The surface this binder covers lies on a bacterial protein, the Cyclic-phosphate processing Receiver domain-containing protein, and the sequence used may be a single domain of it. The patch is made of two helix ends, the loops that leave them and the tail of the chain. It presents exposed backbone, a few small nonpolar groups and several charged side chains.

The target sequence is: MKLWLDDVRPAPPGWVQARTIEEAQRWLVTGEVEEASLDHDLGVEQPDGRALVRWMAQTGHWPKHRPVVHSMNPVGRMYMEGVIERYFGKRPEDA

The binder is a nanobody of 113 residues, which starts as: EVQLVESGGGVVQPGGSLRLSCVASRIIVSRNHMAWYRQTPGNQRDWLATIDRGGTTYYADSVKGRFTVSRDNAKNTVYLQMNSLRPEDTALYYCRDTNYDYWGQGTLVTVSS

The predicted pose of the binder on its target:
């Protein structure tokens, strides 16, 4: 499946919408996510997309393909892309 | 090559319990994300539970509170404890290594009304 993490912008056709980090995590732990496109800004009442990419790096629950960031927030994008660049495809420290 | 062999399926009355086993070869279950799925005829496989390499467990809402995933690292085996079984739990149950996308052959569970 293809996962779209955004609290406002609707998912493109063929993508499944997640509006919160918890919703995205519920899909990622199944192992069904092939592609993911991630926003940084997810509203003021929850953590932003940085928390999700940190969690993916810590646990190893990645999409099958390298996730992309579709955020217009340049600082958030840079952080998230940096975590993905550093840790995608690598084993967690405990492994 | 990697093999996952499920066992422990059978016929049980509603409200009963079963424990499924998944014995792995050529992978180490404690170093991978391992999951259970089930499938009924004419439908796609449904995810039920994951035990990740860190030992954290996750459940689909449909089985939360009734099913428990666990593992025994010494036996390289993943378990699914199924309690309070219902007729709708009747399915073919699969073990999966979600890191490398290996599947077992499945074990049949029938909950007779």
């Amino acid at each position: 499946m293809k996962l779209w993490l955004d609290d406002v912008r609707p998912a493109p056709p063929g993508w499944v919408q997640a509006r919160t980090i918890e919703e995205a995590q519920r899909w990622l732990v199944t192992g069904e996510v092939e592609e993911a496109s991630l926003d940084h800004d997810l509203g003021v009442e929850q953590p932003d997309g940085r928390a999700l990419v940190r969690w993916m790096a810590q646990t190893g629950h990645w999409p099958k393909h390298r996730p992309v960031v579709h955020s217009m927030n340049p600082v958030g994008r840079m952080y998230m892309e940096g975590v993905i660049e550093r840790y995608f495809g690598k084993r967690p420290e405990d492994a | 090559e990697v093999q996952l062999v499920e066992s422990g399926g059978g016929v049980v009355q509603p409200g009963g319990s079963l424990r499924l086993s998944c014995v792995a070869s050529r992978i180490i279950v404690s170093r991978n994300h391992m999951a259970w799925y089930r499938q009924t005829p004419g439908n796609q496989r449904d995810w039920l539970a994951t035990i990740d390499r860190g030992g954290t467990t996750y459940y689909a809402d449909s089985v939360k509170g009734r099913f428990t995933v666990s593992r025994d690292n010494a036996k390289n085996t993943v378990y699914l404890q199924m309690n309070s079984l219902r007729p709708e739990d009747t399915a073919l149950y699969y073990c999966r290594d979600t890191n490398y996308d290996y599947w077992g052959q499945g074990t049949l569970v029938t909950v007779s009304s």

Residues are numbered sequentially along each chain, not by an antibody scheme. All structures and outcomes here are computed predictions, and none comes from an experiment.

In the starting model, the binder's Trp47, Thr50 and Tyr58 gather around target Val29 and Thr30, while its Tyr37, Arg96 and Thr98 meet the stretch from Thr30 to Glu32. Binder His33 and Asp52 face the loop bearing target Gly60 and His61, and binder Arg53 rests against Pro92 in the target's tail.

## Trial 1: Asp52 and Asp101

Asp52→Tyr + Asp101→Phe is predicted to be strongly deleterious. In the starting design, Asp52 of CDR2 lies against target His61 and hydrogen-bonds to it, whereas Asp101 of CDR3 only grazes target Lys64. The variant cannot be placed on the target with confidence, so its new contacts are unknown. A compact carboxylate is a natural partner for a histidine ring, and replacing it with a bulky aromatic group is the likelier cause, although the pair does not separate the two mutations.

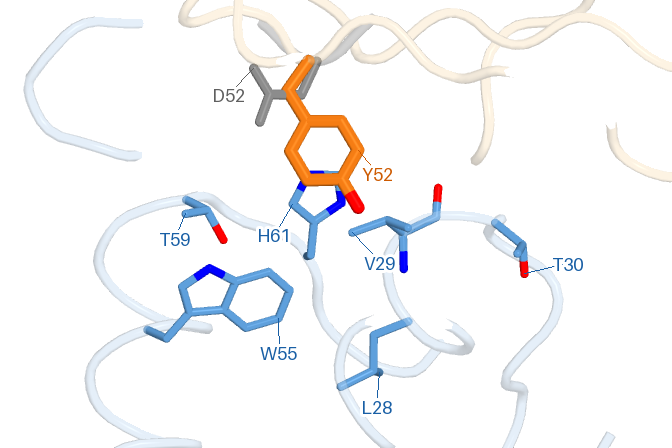
Asp52→Tyr laid onto the earlier pose near target Val29, Trp55, Thr59 and His61, with the old side chain gray, the new one orange and target residues blue. Only one of the repeated predictions is pictured each time, with dashes for its possible hydrogen bonds; the text goes by what most predictions agree on, which may be fewer bonds.

## Trial 2: Arg53 and Thr98

With Arg53→Lys + Thr98→Ile, predicted binding is essentially unchanged. Lys53 in CDR2 leans on target Pro92 as the arginine does, and Ile98 in CDR3 takes over the threonine's contact with target Gly31. Both contacts involve simple packing, which the carbon atoms of the new side chains can presumably supply just as well. Neither mutation is kept.

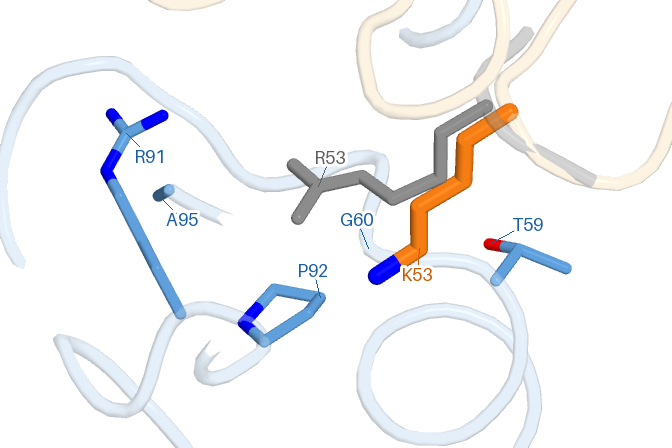
Arg53→Lys, shown with target Thr59, Gly60, Arg91, Pro92 and Ala95.

## Trial 3: Tyr58

Tyr58→Asn ranks far lower than the starting design. The CDR2 tyrosine sits against target Val29, and with asparagine in its place no reliable binding pose emerges. An aromatic ring offers a broad face to the methyl groups of a valine, which a short polar amide cannot match. Since this mutation stands alone, it suggests that a modest-looking contact supports much of the interface.

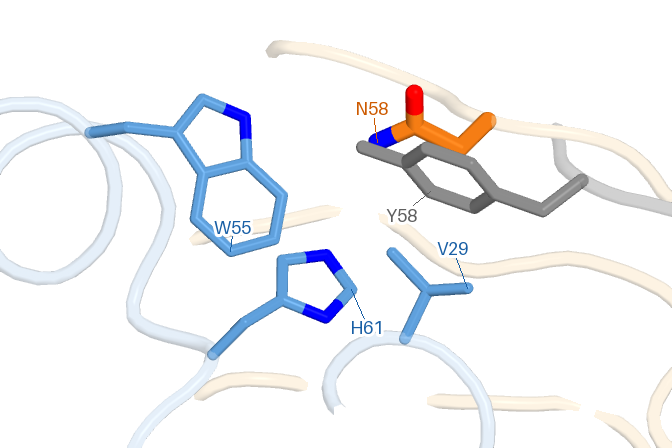
Tyr58→Asn beside target Val29, Trp55 and His61.

## Trial 4: Arg96

Arg96→His is expected to hurt badly. At the base of CDR3, the arginine forms a salt bridge with target Glu32, and the histidine variant has no dependable docked arrangement. Histidine is shorter and mostly uncharged at neutral pH, so it may lack both the reach and the charge that suit this acidic loop. The starting design remains the best design so far.

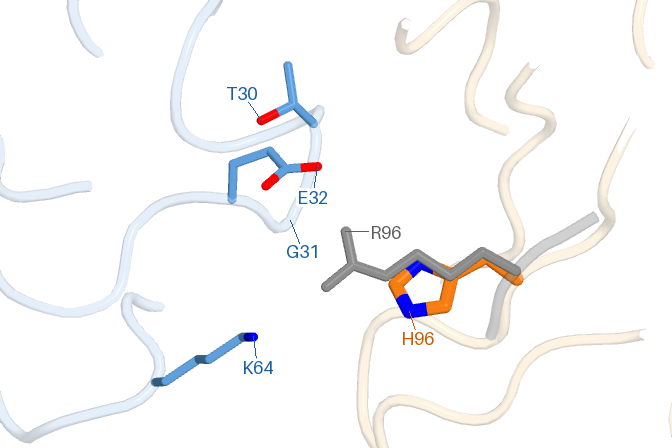
Arg96→His with target Thr30, Gly31, Glu32 and Lys64.

## Trial 5: Asn99

Predicted affinity increases with Asn99→Ile. Neither side chain at this CDR3 position makes a steady contact with the target, but elsewhere binder His33 gains a hydrogen bond to the backbone of target Thr59. The effect therefore appears indirect. A β-branched residue may restrict the loop and alter how the nanobody settles, though the contacts do not establish this. Ile99 is carried forward.

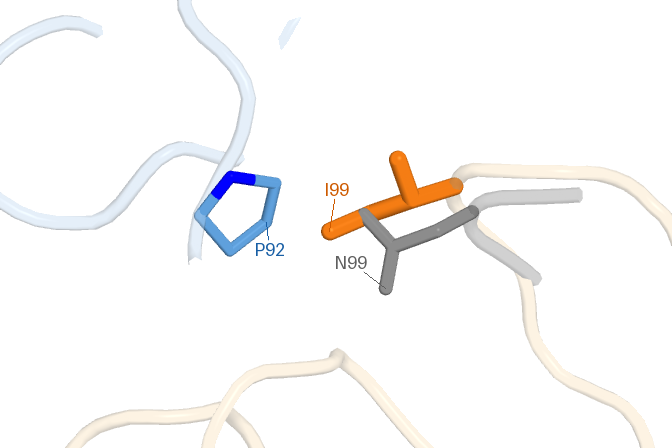
Asn99→Ile and target Pro92.

## Trial 6: His33

His33→Tyr ranks far below the best design so far. The CDR1 histidine hydrogen-bonds to the backbone of target Thr59 and Gly60 and fits against Gly60 and His61. With tyrosine, the model finds no convincing complex. Bonds to a backbone demand a polar group at just the right distance, and the longer tyrosine probably overshoots that position and crowds the loop.

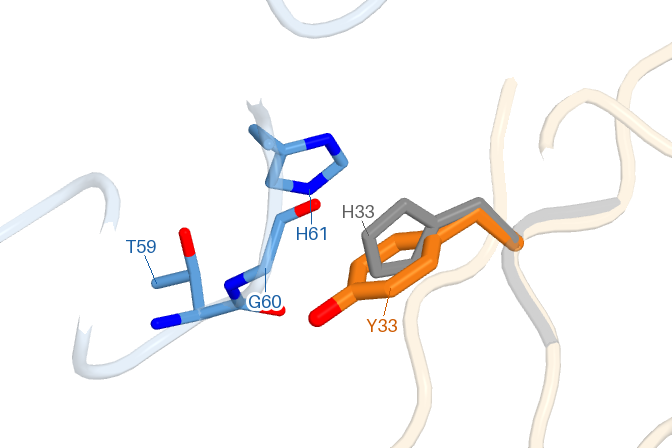
His33→Tyr superimposed on the earlier pose, with target Thr59, Gly60 and His61.

## Trial 7: Asp52 and Tyr58

Predicted binding is sharply reduced by Asp52→Gln + Tyr58→Val. The pair replaces the binder's carboxylate at target His61 and its ring at target Val29, and the resulting pose is too uncertain to interpret. Glutamine can still form hydrogen bonds but is longer and neutral, while valine is nonpolar but much smaller than tyrosine. Either mismatch could account for the loss.

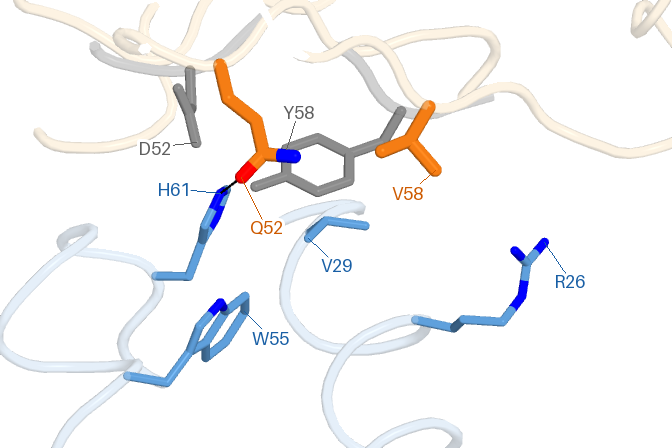
Asp52→Gln + Tyr58→Val among target Arg26, Val29, Trp55 and His61.

## Trial 8: Tyr58 and Tyr100

The combination Tyr58→Thr + Tyr100→Trp is predicted to be highly deleterious. In the best design so far, Tyr58 covers target Val29 and Tyr100 of CDR3 hydrogen-bonds to target Arg91. The variant yields no trustworthy pose. Tryptophan lacks the tyrosine hydroxyl, but the loss of the ring at position 58 could be sufficient, as in trial 3, so little can be concluded about position 100.

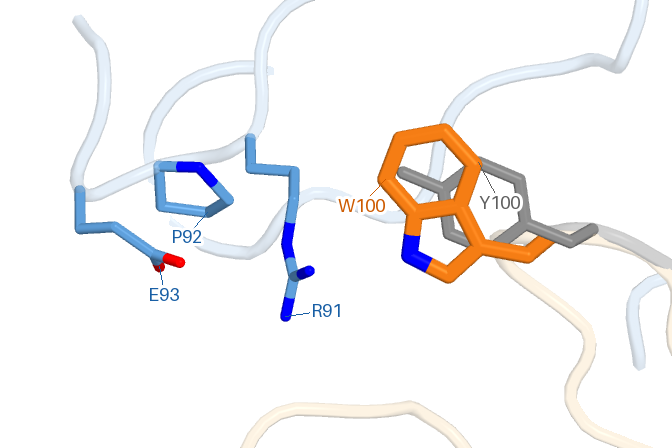
Tyr100→Trp near target Arg91, Pro92 and Glu93.

## Trial 9: Asp52 and Arg96

Asp52→Lys + Arg96→His lowers predicted affinity steeply, and the complex is again unresolved. Lysine puts a long, positive side chain where the binder had a short, negative partner for target His61, and His96 has already fared poorly alone. Notably, Arg96 only brushes target Thr30, Gly31 and Glu32 in the best design so far. Its value may thus lie in more than the salt bridge of the starting model.

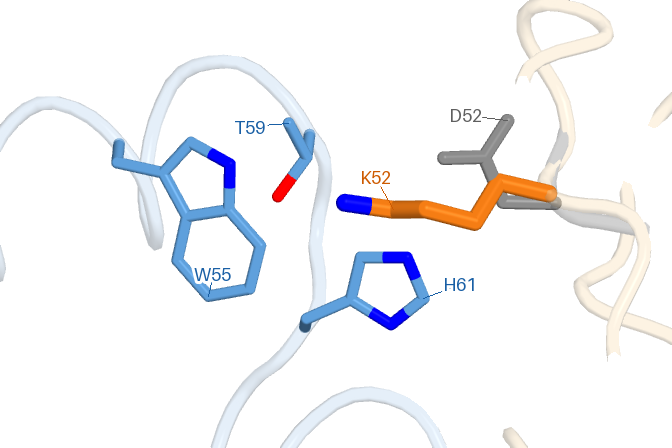
Asp52→Lys laid onto the earlier pose, beside target Trp55, Thr59 and His61.

## Trial 10: Gly54

Gly54→Val is expected to hurt. The CDR2 glycine has no steady contact with the target, and the valine makes only glancing contact with target Gln58 and Thr59. Glycine permits backbone angles that valine disfavors, so one reading is that the loop pays a conformational cost with little packing in return in this design. Gly54 stays in place.

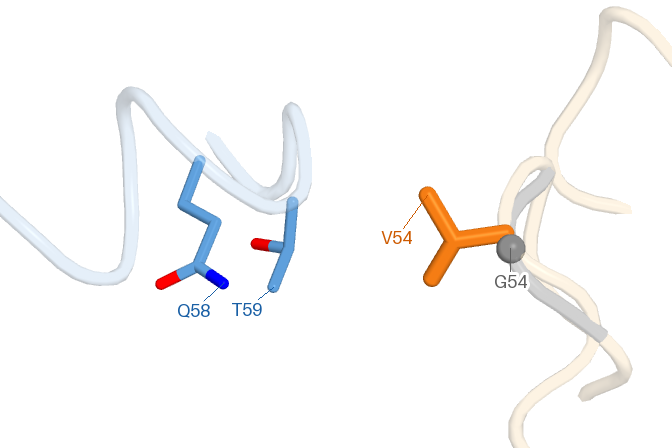
Gly54→Val next to target Gln58 and Thr59.

## Trial 11: Asp52 and Tyr58

Asp52→Thr + Tyr58→Asp ranks much lower than the best design so far. The original residues engage target His61 and Val29, respectively, and their replacements give no credible binding mode. Threonine is close to aspartate in size but lacks its charge. Aspartate at position 58 would set a carboxylate against a nonpolar side chain, which offers nothing to replace the water it displaces.

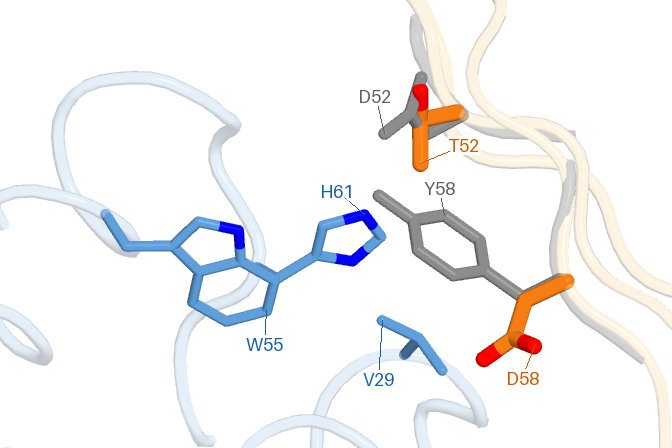
Asp52→Thr + Tyr58→Asp overlaid on the earlier pose, with target Val29, Trp55 and His61.

## Trial 12: Tyr58

With Tyr58→Gln, predicted binding is greatly reduced. The ring that meets target Val29 is gone, and the nanobody's placement becomes uncertain. Glutamine reaches farther than the asparagine of trial 3, yet the extra length brings no rescue. These two single mutations, supported by the pairs containing valine, threonine and aspartate, point to a need for a large, flat, mostly nonpolar side chain.

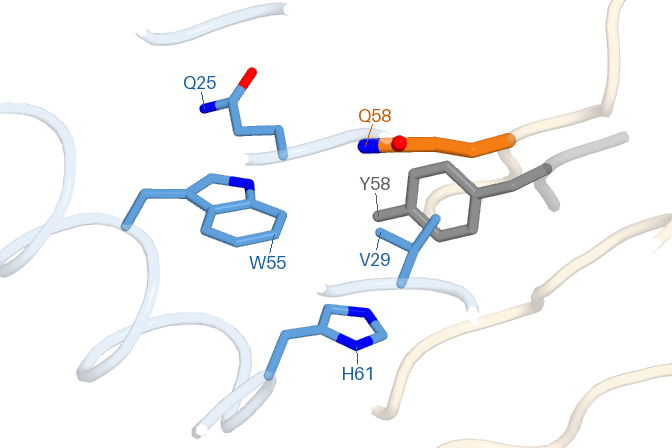
Tyr58→Gln with target Gln25, Val29, Trp55 and His61.

## Trial 13: Asp52 and Tyr100

Predicted affinity decreases greatly with Asp52→Ala + Tyr100→Asp. Here a pose is available for inspection. Asp100 turns the tyrosine's hydrogen bond with target Arg91 into a salt bridge, and binder Asn32 gains a hydrogen bond to the same arginine. Meanwhile, Ala52 loses the hydrogen bond to target His61 and scarcely reaches it, and binder His33 loses both its bond and its packing with target Gly60.

The new polar contacts at the tail apparently cannot offset the loosened hold on the His61 loop, although Asp100 may carry a cost of its own. Neither mutation is retained.

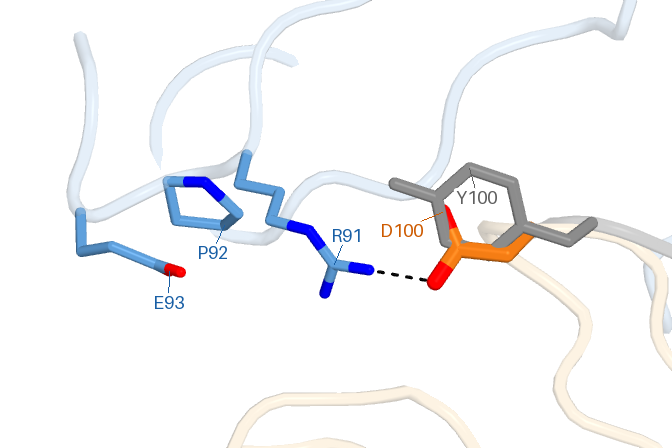
Tyr100→Asp facing target Arg91, Pro92 and Glu93.

## Trial 14: His33

His33→Asn is predicted to be beneficial. The asparagine keeps the hydrogen bond to the backbone of target Thr59 and the packing against His61, and it adds a hydrogen bond to His61. The contacts with Gly60 drop out of this model, as does the bond between binder Tyr37 and target Glu32.

Set beside the tyrosine of trial 6, the result suggests that this position suits a compact polar group, and an amide can both donate and accept hydrogen bonds in a small space. Asn33 joins Ile99 in the best design so far.

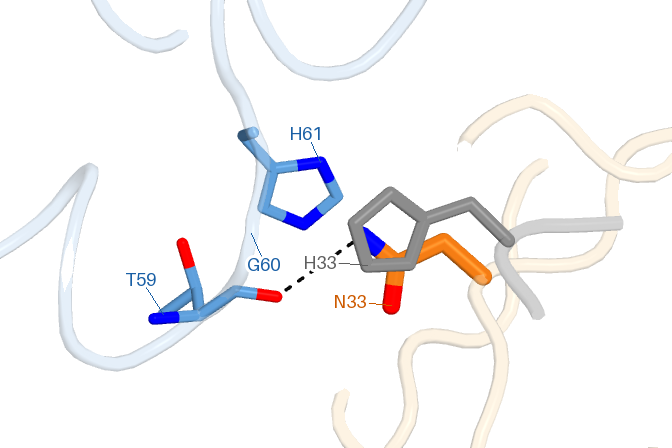
His33→Asn against target Thr59, Gly60 and His61.

## Trial 15: Thr98 and Tyr100

Thr98→Leu + Tyr100→Arg improves predicted binding. Leu98 extends the threonine's contact with target Gly31 to include Thr30. Tyr100, which by now rests on target Arg91 and Pro92, gives way to an arginine that still lies along Arg91, hydrogen-bonds to the backbone of Pro92 and forms a salt bridge with Asp94. Binder Arg31 loses its own contact with Asp94.

Arg100 brings a positive charge close to that of Arg91, but the neighboring carboxylate plausibly compensates. Either the wider packing or the new polar contacts could explain the gain, and both mutations are carried forward.

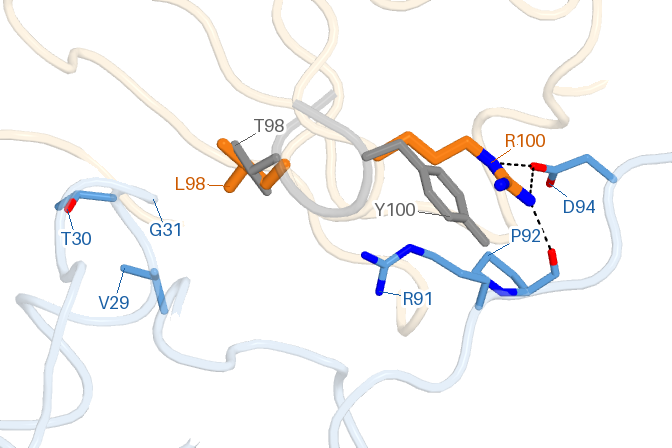
Thr98→Leu + Tyr100→Arg with target Val29, Thr30, Gly31, Arg91, Pro92 and Asp94.

## Trial 16: Arg31 and Gly54

Arg31→Tyr + Gly54→Val ranks higher than the best design so far. In CDR1, Tyr31 gives up the arginine's hydrogen bond to the backbone of target Glu93 and only skims Pro92 and Glu93. Val54 packs against target Thr59, where glycine made no steady contact, and binder Arg26 gains a backbone-to-backbone hydrogen bond with target Ala95.

The same valine is unfavorable in trial 10, where it hardly reaches the target. The intervening mutations or Tyr31 may have shifted the fit enough for its packing to pay off, but it is also possible that Tyr31 supplies the whole gain. Both are kept.

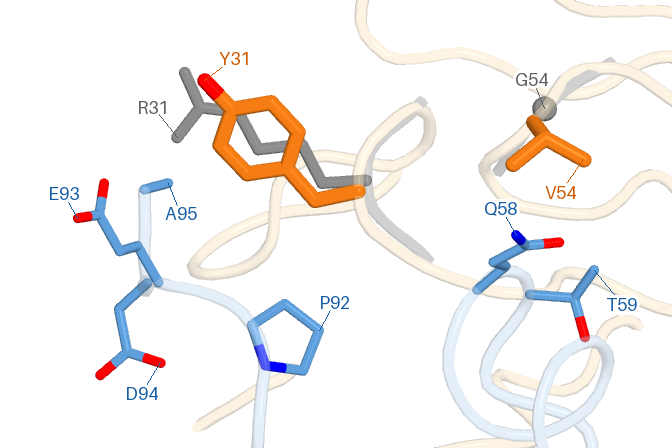
Arg31→Tyr + Gly54→Val with target Gln58, Thr59, Pro92, Glu93, Asp94 and Ala95.

## What the target asks of a binder

The best design overall carries Arg31→Tyr + His33→Asn + Gly54→Val + Thr98→Leu + Asn99→Ile + Tyr100→Arg. It ranks far higher than the starting design, and its interface is predicted with confidence.

Its sequence is: EVQLVESGGGVVQPGGSLRLSCVASRIIVSYNNMAWYRQTPGNQRDWLATIDRVGTTYYADSVKGRFTVSRDNAKNTVYLQMNSLRPEDTALYYCRDLIRDYWGQGTLVTVSS

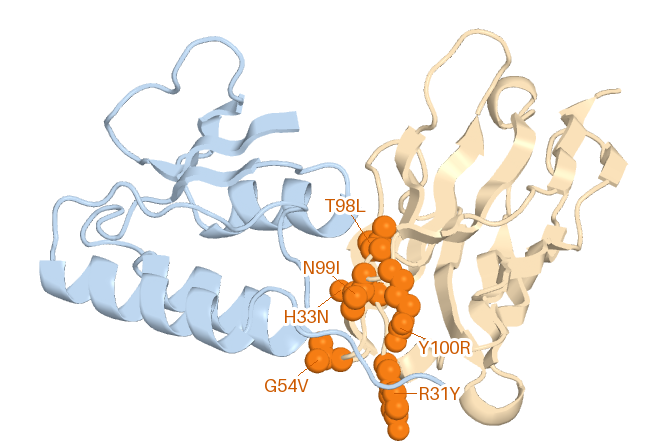
The whole final complex, with the target pale blue, the binder pale orange and the side chains that differ from the start as orange spheres.

Around target Val29 to Gly31, the predictions favor broad nonpolar cover edged with hydrogen bonds to the backbone. Binder Tyr58 has the clearest support, and Trp47 and Leu98 add packing. Tyr37, Thr50 and Arg96 supply the backbone bonds, though of these three only Arg96 is tested.

At target Thr59 to His61, they favor short polar side chains. Asn33 and Asp52 both bond to His61, and in the final model Asn33 also reaches the backbone of Thr59 and Gly60. Every variant lacking Asp52 ranks far lower, although each carries a second mutation. Next door, binder Arg53 now bonds to the backbone of target Ala57 to Thr59, and Val54 packs on Thr59, with a value that may depend on its surroundings.

Along the target's tail, the favored design combines packing on Pro92, from binder Asn32 and Ile99, with a long basic residue at position 100 that reaches Asp94. Binder Arg26 and Ile28 hold the terminal Ala95.

The predictions argue against a smaller or more polar residue at binder position 58, a tyrosine's bulk at 33, histidine at 96, and giving up Asp52, even when a salt bridge is gained elsewhere.